# Swapping side chains on a nanobody against a DUF2007 protein

The target is a DUF2007 domain-containing protein from Alphaproteobacteria.

Target sequence: MFVKLIFKSNNLVEISWVKHILDSNDIEFFVLDELMSINEGNISAIPVRILVKDNFMDKAKKLLSDELKKL

Starting nanobody, numbered sequentially rather than by an antibody scheme: QVQLVESGGGSVQAGGSLRLSCAASGSTIRLRAMGWFRQAPGKEREGVAALDTLDGTTYYADSVKGRFTVSLDNAKNTVYLQMNSLKPEDTALYYCAAGRVGSRNYLDDSPKVYWGQGTQVTVSA

In silico complex, binder last:
Amino acid sequence: MFVKLIFKSNNLVEISWVKHILDSNDIEFFVLDELMSINEGNISAIPVRILVKDNFMDKAKKLLSDELKKL
Amino acid sequence: QVQLVESGGGSVQAGGSLRLSCAASGSTIRLRAMGWFRQAPGKEREGVAALDTLDGTTYYADSVKGRFTVSLDNAKNTVYLQMNSLKPEDTALYYCAAGRVGSRNYLDDSPKVYWGQGTQVTVSA
């Protein structure tokens, strides 16, 4: 089963919000690099990334577009 | 349905403080997360602060850590954003957002995230 990137950000508020949206809609997701830098100051390191299974990509993209739309 | 009403915006000199409020009203639904986003002219909307209503965990953008504090009054279903040591770079339209507890009913197409209309914060140099 392949997983694909759906969202990435250095802003933990945005990461927490995307995780909430996916979880609320019962879409399994995986998070990379969230725990790598516990309390270090390596800020401009690799951003936190959220991935979903390939078969959920279209649903997840539509959902995030609908729920995170800009004004 | 849930309605979010922001208040507390305004104009202030750099170094000053403002406190934003966001009251959630409407039907009694369980909210999972409440938070603040902002958008300055010509920039993308960015997350500012958020609070998980179940365990009280808070999240902040790096640019506001140590200056802003998010908090919740459960009795009033109201989230606050205390903004101290304000800088001109904090000038933006601030939006309250709330996420509801998810439904396992896949036929439920109700909005999962609610947004307020925004309140303007302007910080003069």

None of these binders has been made or tested, so every structure and binding effect here is a prediction.

## 1. Lys112→Tyr

Swapping Lys112 in the nanobody's CDR3 for Tyr is predicted to be damaging. The lysine only grazes the target's His20, Ser24, Asn25 and Glu67, yet with tyrosine the complex can no longer be modelled with confidence. A rigid ring may fit less easily than a flexible, charged chain, though there is no reliable pose to confirm it. The starting design remains the incumbent.

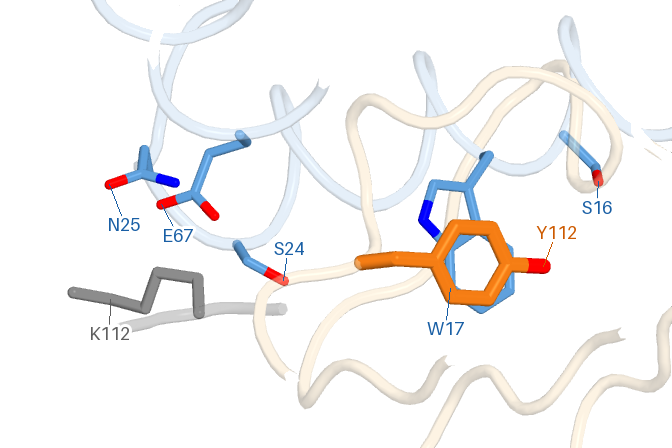
Lys112→Tyr laid onto the earlier pose near Ser24, Asn25 and Glu67, with the old side chain in gray, the new one in orange and target residues in blue. The close-ups each come from a single predicted structure, whose polar contacts are dashed; the text goes by what most predictions agree on, which may be fewer bonds.

## 2. Gly102→Lys

Gly102→Lys, also in CDR3, is predicted to be tolerated, with no real gain or loss. Where glycine brushes the target's Ser24, lysine reaches a salt bridge with its Asp26. Meanwhile, the binder's Arg32 loses its bridge to the target's Asp23, so one ion pair may simply offset the other. The swap is not kept.

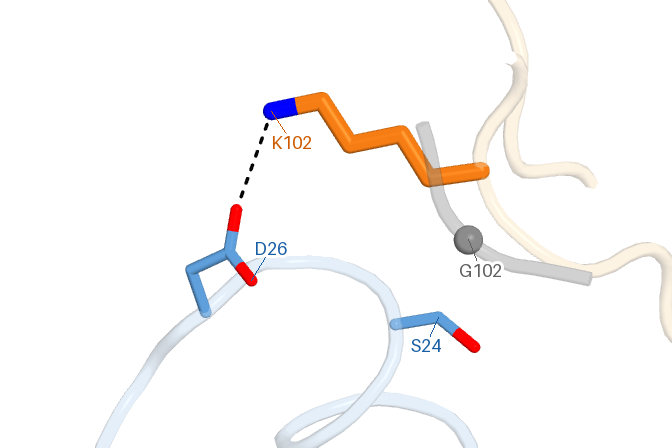
Gly102→Lys beside the target's Ser24 and Asp26.

## 3. Arg100→Leu

Replacing CDR3's Arg100 with Leu is predicted to be advantageous. Arginine makes only glancing contact with the target's His20 and Ser24, whereas leucine hydrogen-bonds to His20 through its backbone. The binder's Phe37 also gains packing on the target's Val13, and Lys112 on the target's Ser24.

Since the new bond uses the main chain, the benefit may come from how the loop settles once the long, charged arginine is gone. This design becomes the incumbent.

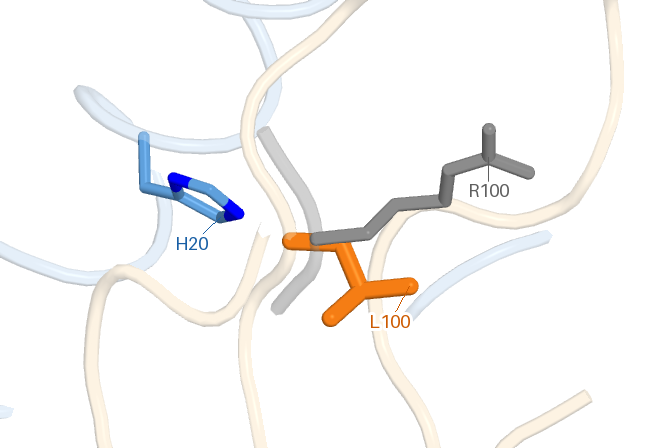
Arg100→Leu next to the target's His20.

## 4. Tyr59→His, Leu100→Phe and Lys112→Pro

Together, Tyr59→His in CDR2 and Leu100→Phe and Lys112→Pro in CDR3 are predicted to be damaging. Tyr59 lies against the target's Leu12, Val13 and Ser16, and the smaller histidine gives up Ser16. Phe100 loses the backbone bond to the target's His20.

Pro112 keeps lysine's backbone bond to His20 and packs against the target's Ile21, Leu63 and Glu67, but drops the backbone bond to Glu67 and the contact with Ser24. The lost hydrogen bonds may outweigh the new packing, although no single swap can be blamed. The incumbent stays.

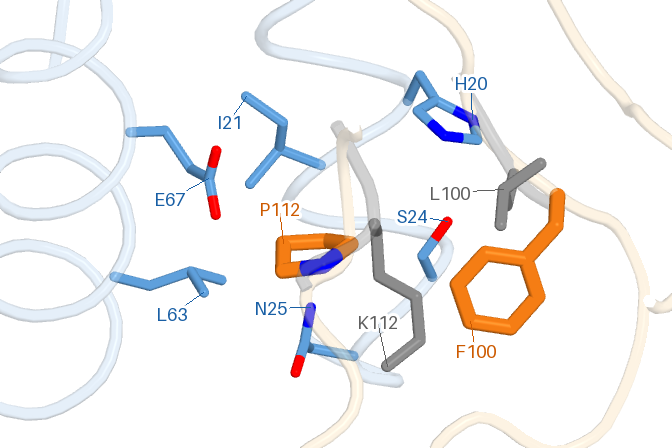
Lys112→Pro and Leu100→Phe among the target's His20, Ile21, Ser24, Leu63 and Glu67.

## 5. Gly99→Tyr

The CDR3 swap Gly99→Tyr is predicted to be damaging. Glycine hardly meets the target's Trp17 and His20. Tyrosine packs against both, plus Ile21 and Ser24, and hydrogen-bonds to Ser24 and the backbone of His20.

That looks generous, but the binder's Phe37 and Lys112 lose the packing they gained in design 3. The ring may win its own contacts by displacing its neighbors, or the loop may need glycine's flexibility. Gly99 is retained.

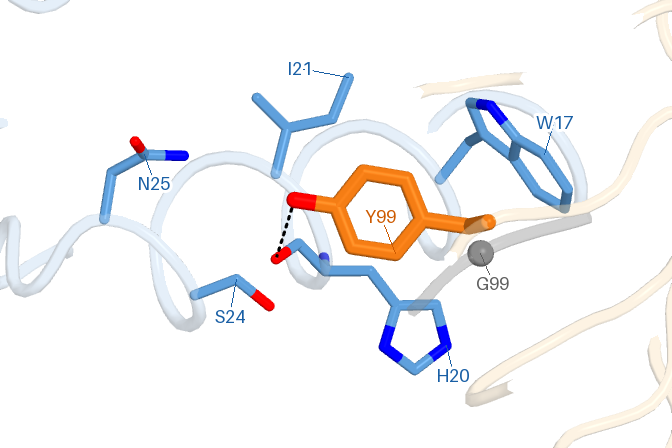
Gly99→Tyr with the target's Trp17, His20, Ile21 and Ser24.

## 6. Ala98→Ser, Lys112→Arg and Val113→Phe

Combining Ala98→Ser, Lys112→Arg and Val113→Phe in CDR3 is predicted to be severely damaging. Position 98 skims the target's Trp17 either way. Arg112 keeps the positive charge but holds no stable contact, losing backbone bonds to the target's His20 and Glu67 and packing on Ser24.

Val113 rests on the target's Trp17 and Ile21 and bonds to Glu67 through its backbone. Phenylalanine spreads further, onto His20, Ser24 and Glu67, but loses that bond. Despite new packing from the binder's Ala33 and Ala50, this stretch of CDR3 seems to have lost its anchoring, and all three swaps are dropped.

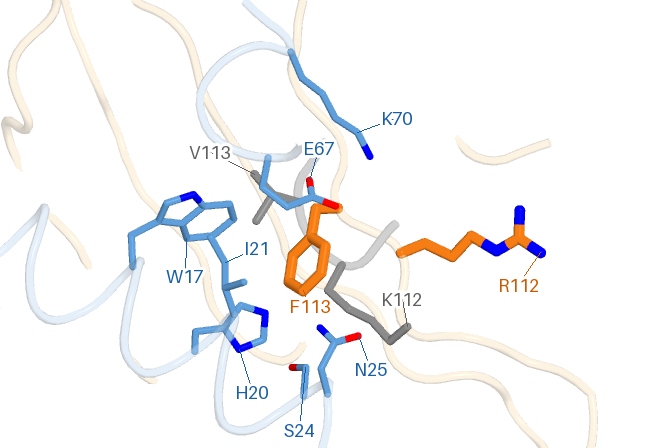
Val113→Phe and Lys112→Arg near the target's Trp17, His20, Ile21, Ser24 and Glu67.

## 7. Tyr59→Asp, Val101→Thr and Val113→Lys

Heavy damage is predicted for Tyr59→Asp in CDR2 with Val101→Thr and Val113→Lys in CDR3. No dependable pose emerges. In the incumbent, Val101 only brushes the target's His20 and Ser24, while Tyr59 covers its Leu12 and Val13, and Val113 its Trp17 and Ile21. Putting charges on two hydrophobic patches is a plausible cause, since a buried charge gives up its water and needs a partner in return. The incumbent holds.

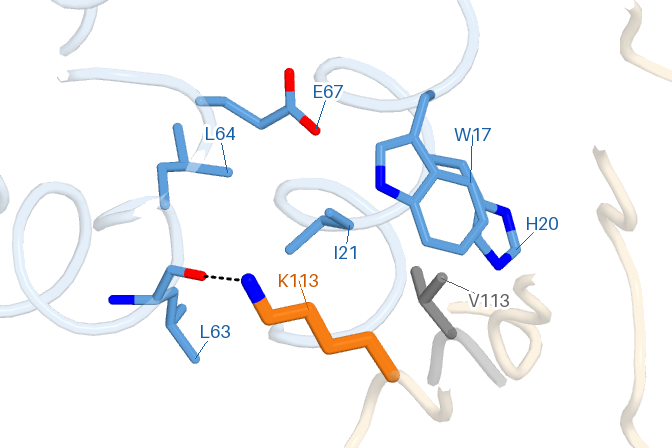
Val113→Lys with the target's Trp17, Ile21 and Glu67.

## 8. Tyr59→Thr, Ala97→Asp and Ser110→Thr

Tyr59→Thr in CDR2, made alongside Ala97→Asp and Ser110→Thr in CDR3, is predicted to be very damaging. Again, the binder cannot be placed reliably. Threonine is probably too short to cover the target's Leu12, Val13 and Ser16 as tyrosine does, and aspartate puts a charge where Ala97 meets the target's Trp17. Ser110 has only a faint contact with the target's Glu67. The three effects cannot be separated, and none of the swaps is kept.

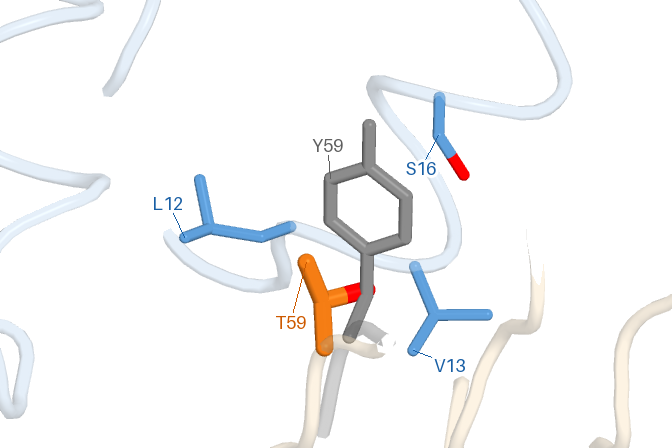
Tyr59→Thr laid onto the earlier pose beside the target's Leu12, Val13 and Ser16.

## 9. Val113→Phe

On its own, Val113→Phe is predicted to be damaging, though less so than the trio in design 6. The ring again covers the target's Trp17, His20, Ile21, Ser24 and Glu67, and the backbone bond to Glu67 again disappears. The binder's Ala33 gains packing on His20, and its Lys112 trades packing on Ser24 for a bond to that residue's backbone.

Compact valine apparently fills the hydrophobic spot while leaving the main chain in position to bond. It stays.

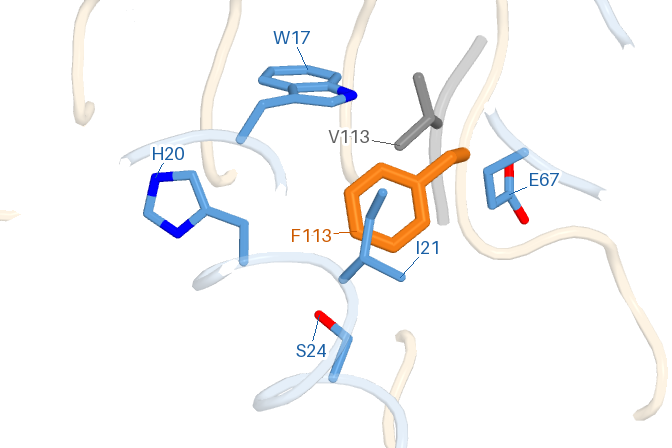
Val113→Phe against the target's Trp17, His20, Ile21, Ser24 and Glu67.

## 10. Met34→Ile

In CDR1, Met34→Ile is predicted to be strongly damaging. Both residues make only slight contact with the target's Trp17, and the one other difference is new packing of the binder's Ala33 on the target's His20. These contacts do not explain the result. Position 34 usually faces a nanobody's core, so a branched side chain might disturb the support beneath the loops. Met34 is kept.

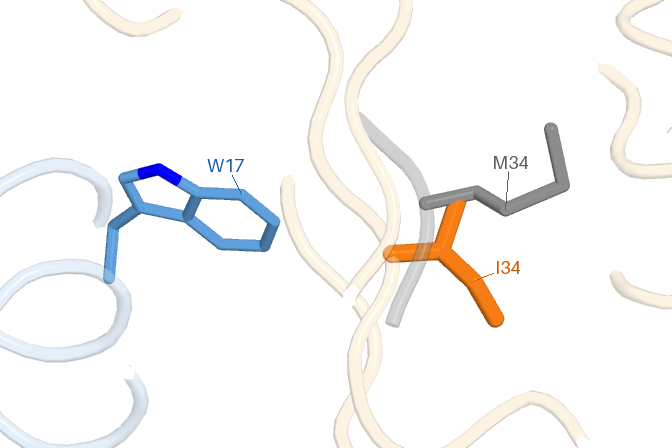
Met34→Ile near the target's Trp17.

## 11. Ala33→Lys, Gly99→Glu and Leu100→Asn

Ala33→Lys in CDR1, together with Gly99→Glu and Leu100→Asn in CDR3, is predicted to be advantageous. Alanine packs only on the target's Trp17, but lysine lies along Ser16, Trp17 and His20 and hydrogen-bonds to Ser16. Glu99 packs on the target's His20 and bonds to Ser24, while Asn100 loses leucine's backbone bond and makes no lasting contact.

Elsewhere, the binder's Pro111 picks up the target's Ser24, and Trp115 the target's Leu68, while Phe37, Tyr59 and Lys112 each shed some packing. This design cannot tell us which swap helps, but all three pass into the new incumbent.

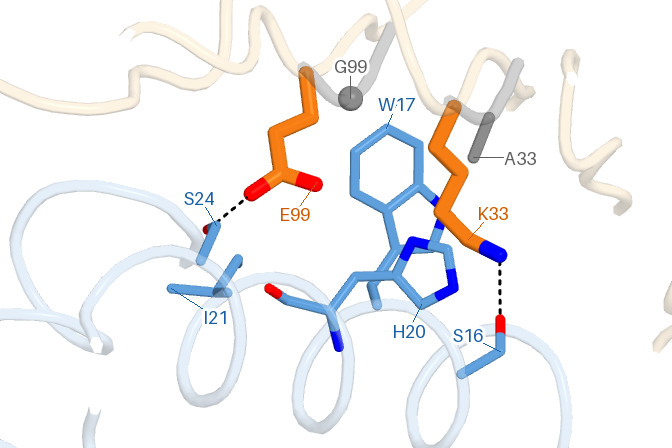
Ala33→Lys and Gly99→Glu along the target's Ser16, Trp17, His20 and Ser24.

## 12. Glu99→Gly

Returning to glycine with Glu99→Gly is predicted to be advantageous. Glutamate's contacts with the target's His20 and Ser24 give way to light contact with Trp17 and His20, and the binder's Arg32 lets go of the target's His20 and Asp23. However, the binder's Asn100 now forms the backbone bond to His20.

So design 11 appears to have improved in spite of Glu99. As in design 5, a side chain here may keep the loop from seating well. This design takes over as the incumbent, carrying Lys33 and Asn100.

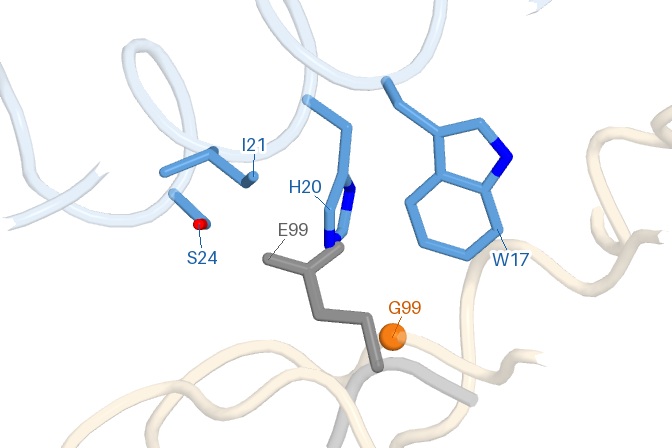
Glu99→Gly near the target's Trp17, His20 and Ser24.

## 13. Lys33→Ser

Shortening the CDR1 side chain with Lys33→Ser is predicted to be severely damaging. Serine still meets the target's Trp17 but loses the packing on Ser16 and His20 and the hydrogen bond to Ser16. This single swap shows how much the incumbent relies on lysine. Reach is the likely reason, as its long hydrocarbon chain can lie along the target helix and still offer a polar tip. Lys33 stays.

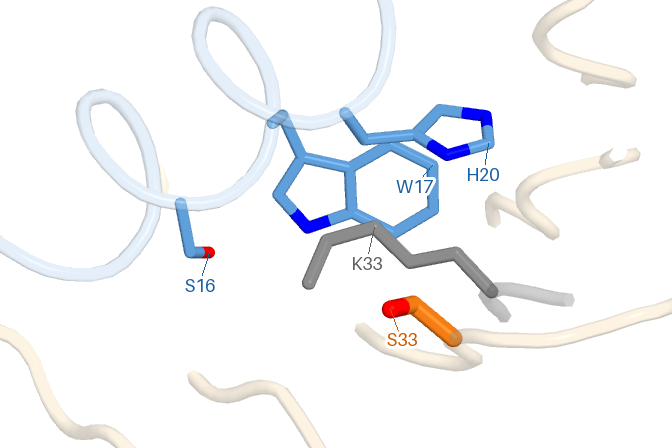
Lys33→Ser beside the target's Ser16, Trp17 and His20.

## 14. Pro111→Glu

Pro111→Glu in CDR3 is predicted to be damaging. Proline sits against the target's Ser24 and Asn25, while glutamate leaves both and only grazes the target's Glu67. Lost packing, a looser backbone and two nearby negative charges could all contribute. The incumbent is unchanged.

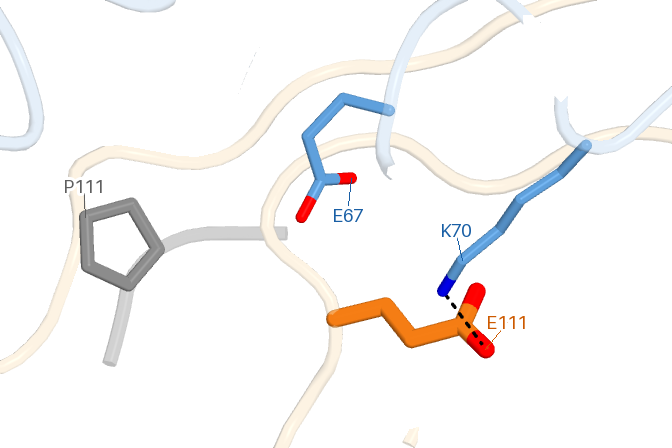
Pro111→Glu near the target's Glu67 and Lys70, with the old binder laid onto the new pose.

## 15. Ala98→Arg, Gly99→Met and Pro111→Arg

The CDR3 trio Ala98→Arg, Gly99→Met and Pro111→Arg is predicted to be highly damaging. Arg98, like alanine, scarcely contacts the target's Trp17. Met99 adds packing on the target's Trp17, His20 and Ile21. Arg111 leaves the target's Ser24, but keeps Asn25, adds a backbone bond to it and forms a salt bridge with Asp26. The binder's Tyr59 also regains the target's Leu12.

Against these gains, Asn100 loses its backbone bond to the target's His20. That fits the idea that a side chain at 99 unsettles the loop, though either arginine could share the blame. The swaps are discarded.

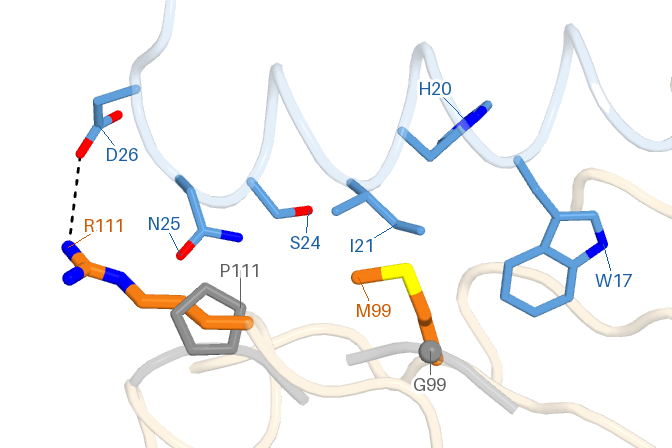
Pro111→Arg and Gly99→Met with the target's Trp17, His20, Ile21, Asn25 and Asp26.

## 16. Val101→Ile

Val101→Ile in CDR3 is predicted to be tolerated, leaving the design about level with the incumbent. Both side chains just brush the target's His20 and Ser24, so the extra carbon seems to find little to do. Valine stays.

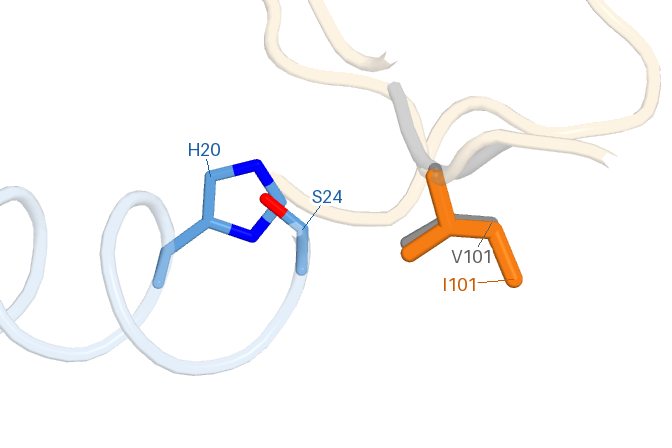
Val101→Ile beside the target's His20 and Ser24.

## The best design

Design 12 is the best overall, with a confidently modelled interface and a large predicted improvement over the start. It differs by just Ala33→Lys and Arg100→Asn.

Final sequence: QVQLVESGGGSVQAGGSLRLSCAASGSTIRLRKMGWFRQAPGKEREGVAALDTLDGTTYYADSVKGRFTVSLDNAKNTVYLQMNSLKPEDTALYYCAAGNVGSRNYLDDSPKVYWGQGTQVTVSA

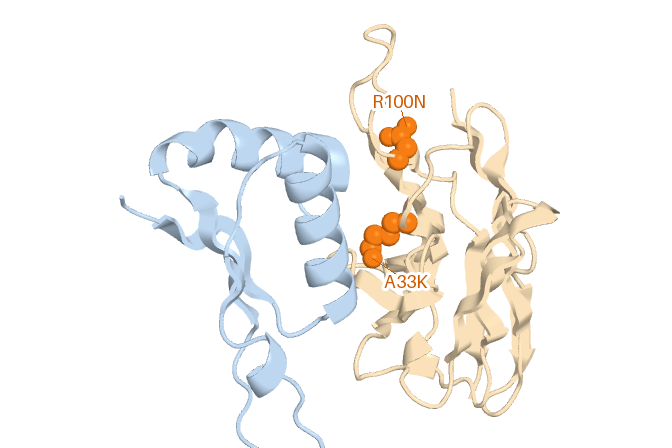
The whole final complex, with the target in pale blue, the binder in pale orange and side chains that differ from the start as orange spheres.

## What this target wants

The predictions favor a binder that covers the target helix bearing Val13, Ser16, Trp17, His20 and Ile21. Trp17 is the hub, met by the binder's Lys33, Phe37, Ala97 and Val113. Position 33 is best served by a long side chain with a polar tip, and 113 by a compact hydrophobic one. The binder's Tyr59 lays a ring over the target's Val13 and Ser16, and Pro111 fits against its Ser24 and Asn25. Tyr59 and Ala97 were changed only in combinations, so their requirements are less certain.

Backbone hydrogen bonds appear worth protecting, especially from binder position 100, as Leu or Asn, to the target's His20, and from 113 to its Glu67. The framework contributes too: Gly47 bonds to the target's Asn11 and Glu14, Arg45 packs on its Leu71, and Trp115 holds its Leu68 and the backbone of Glu67.

On the binder, the predictions favor keeping Gly99 and Met34, and avoiding aromatic rings at 112 and 113, serine at 33, glutamate at 111 and charges on the hydrophobic patches. Extra packing or a new salt bridge tends to bring no predicted gain when it costs an existing bond or unsettles CDR3.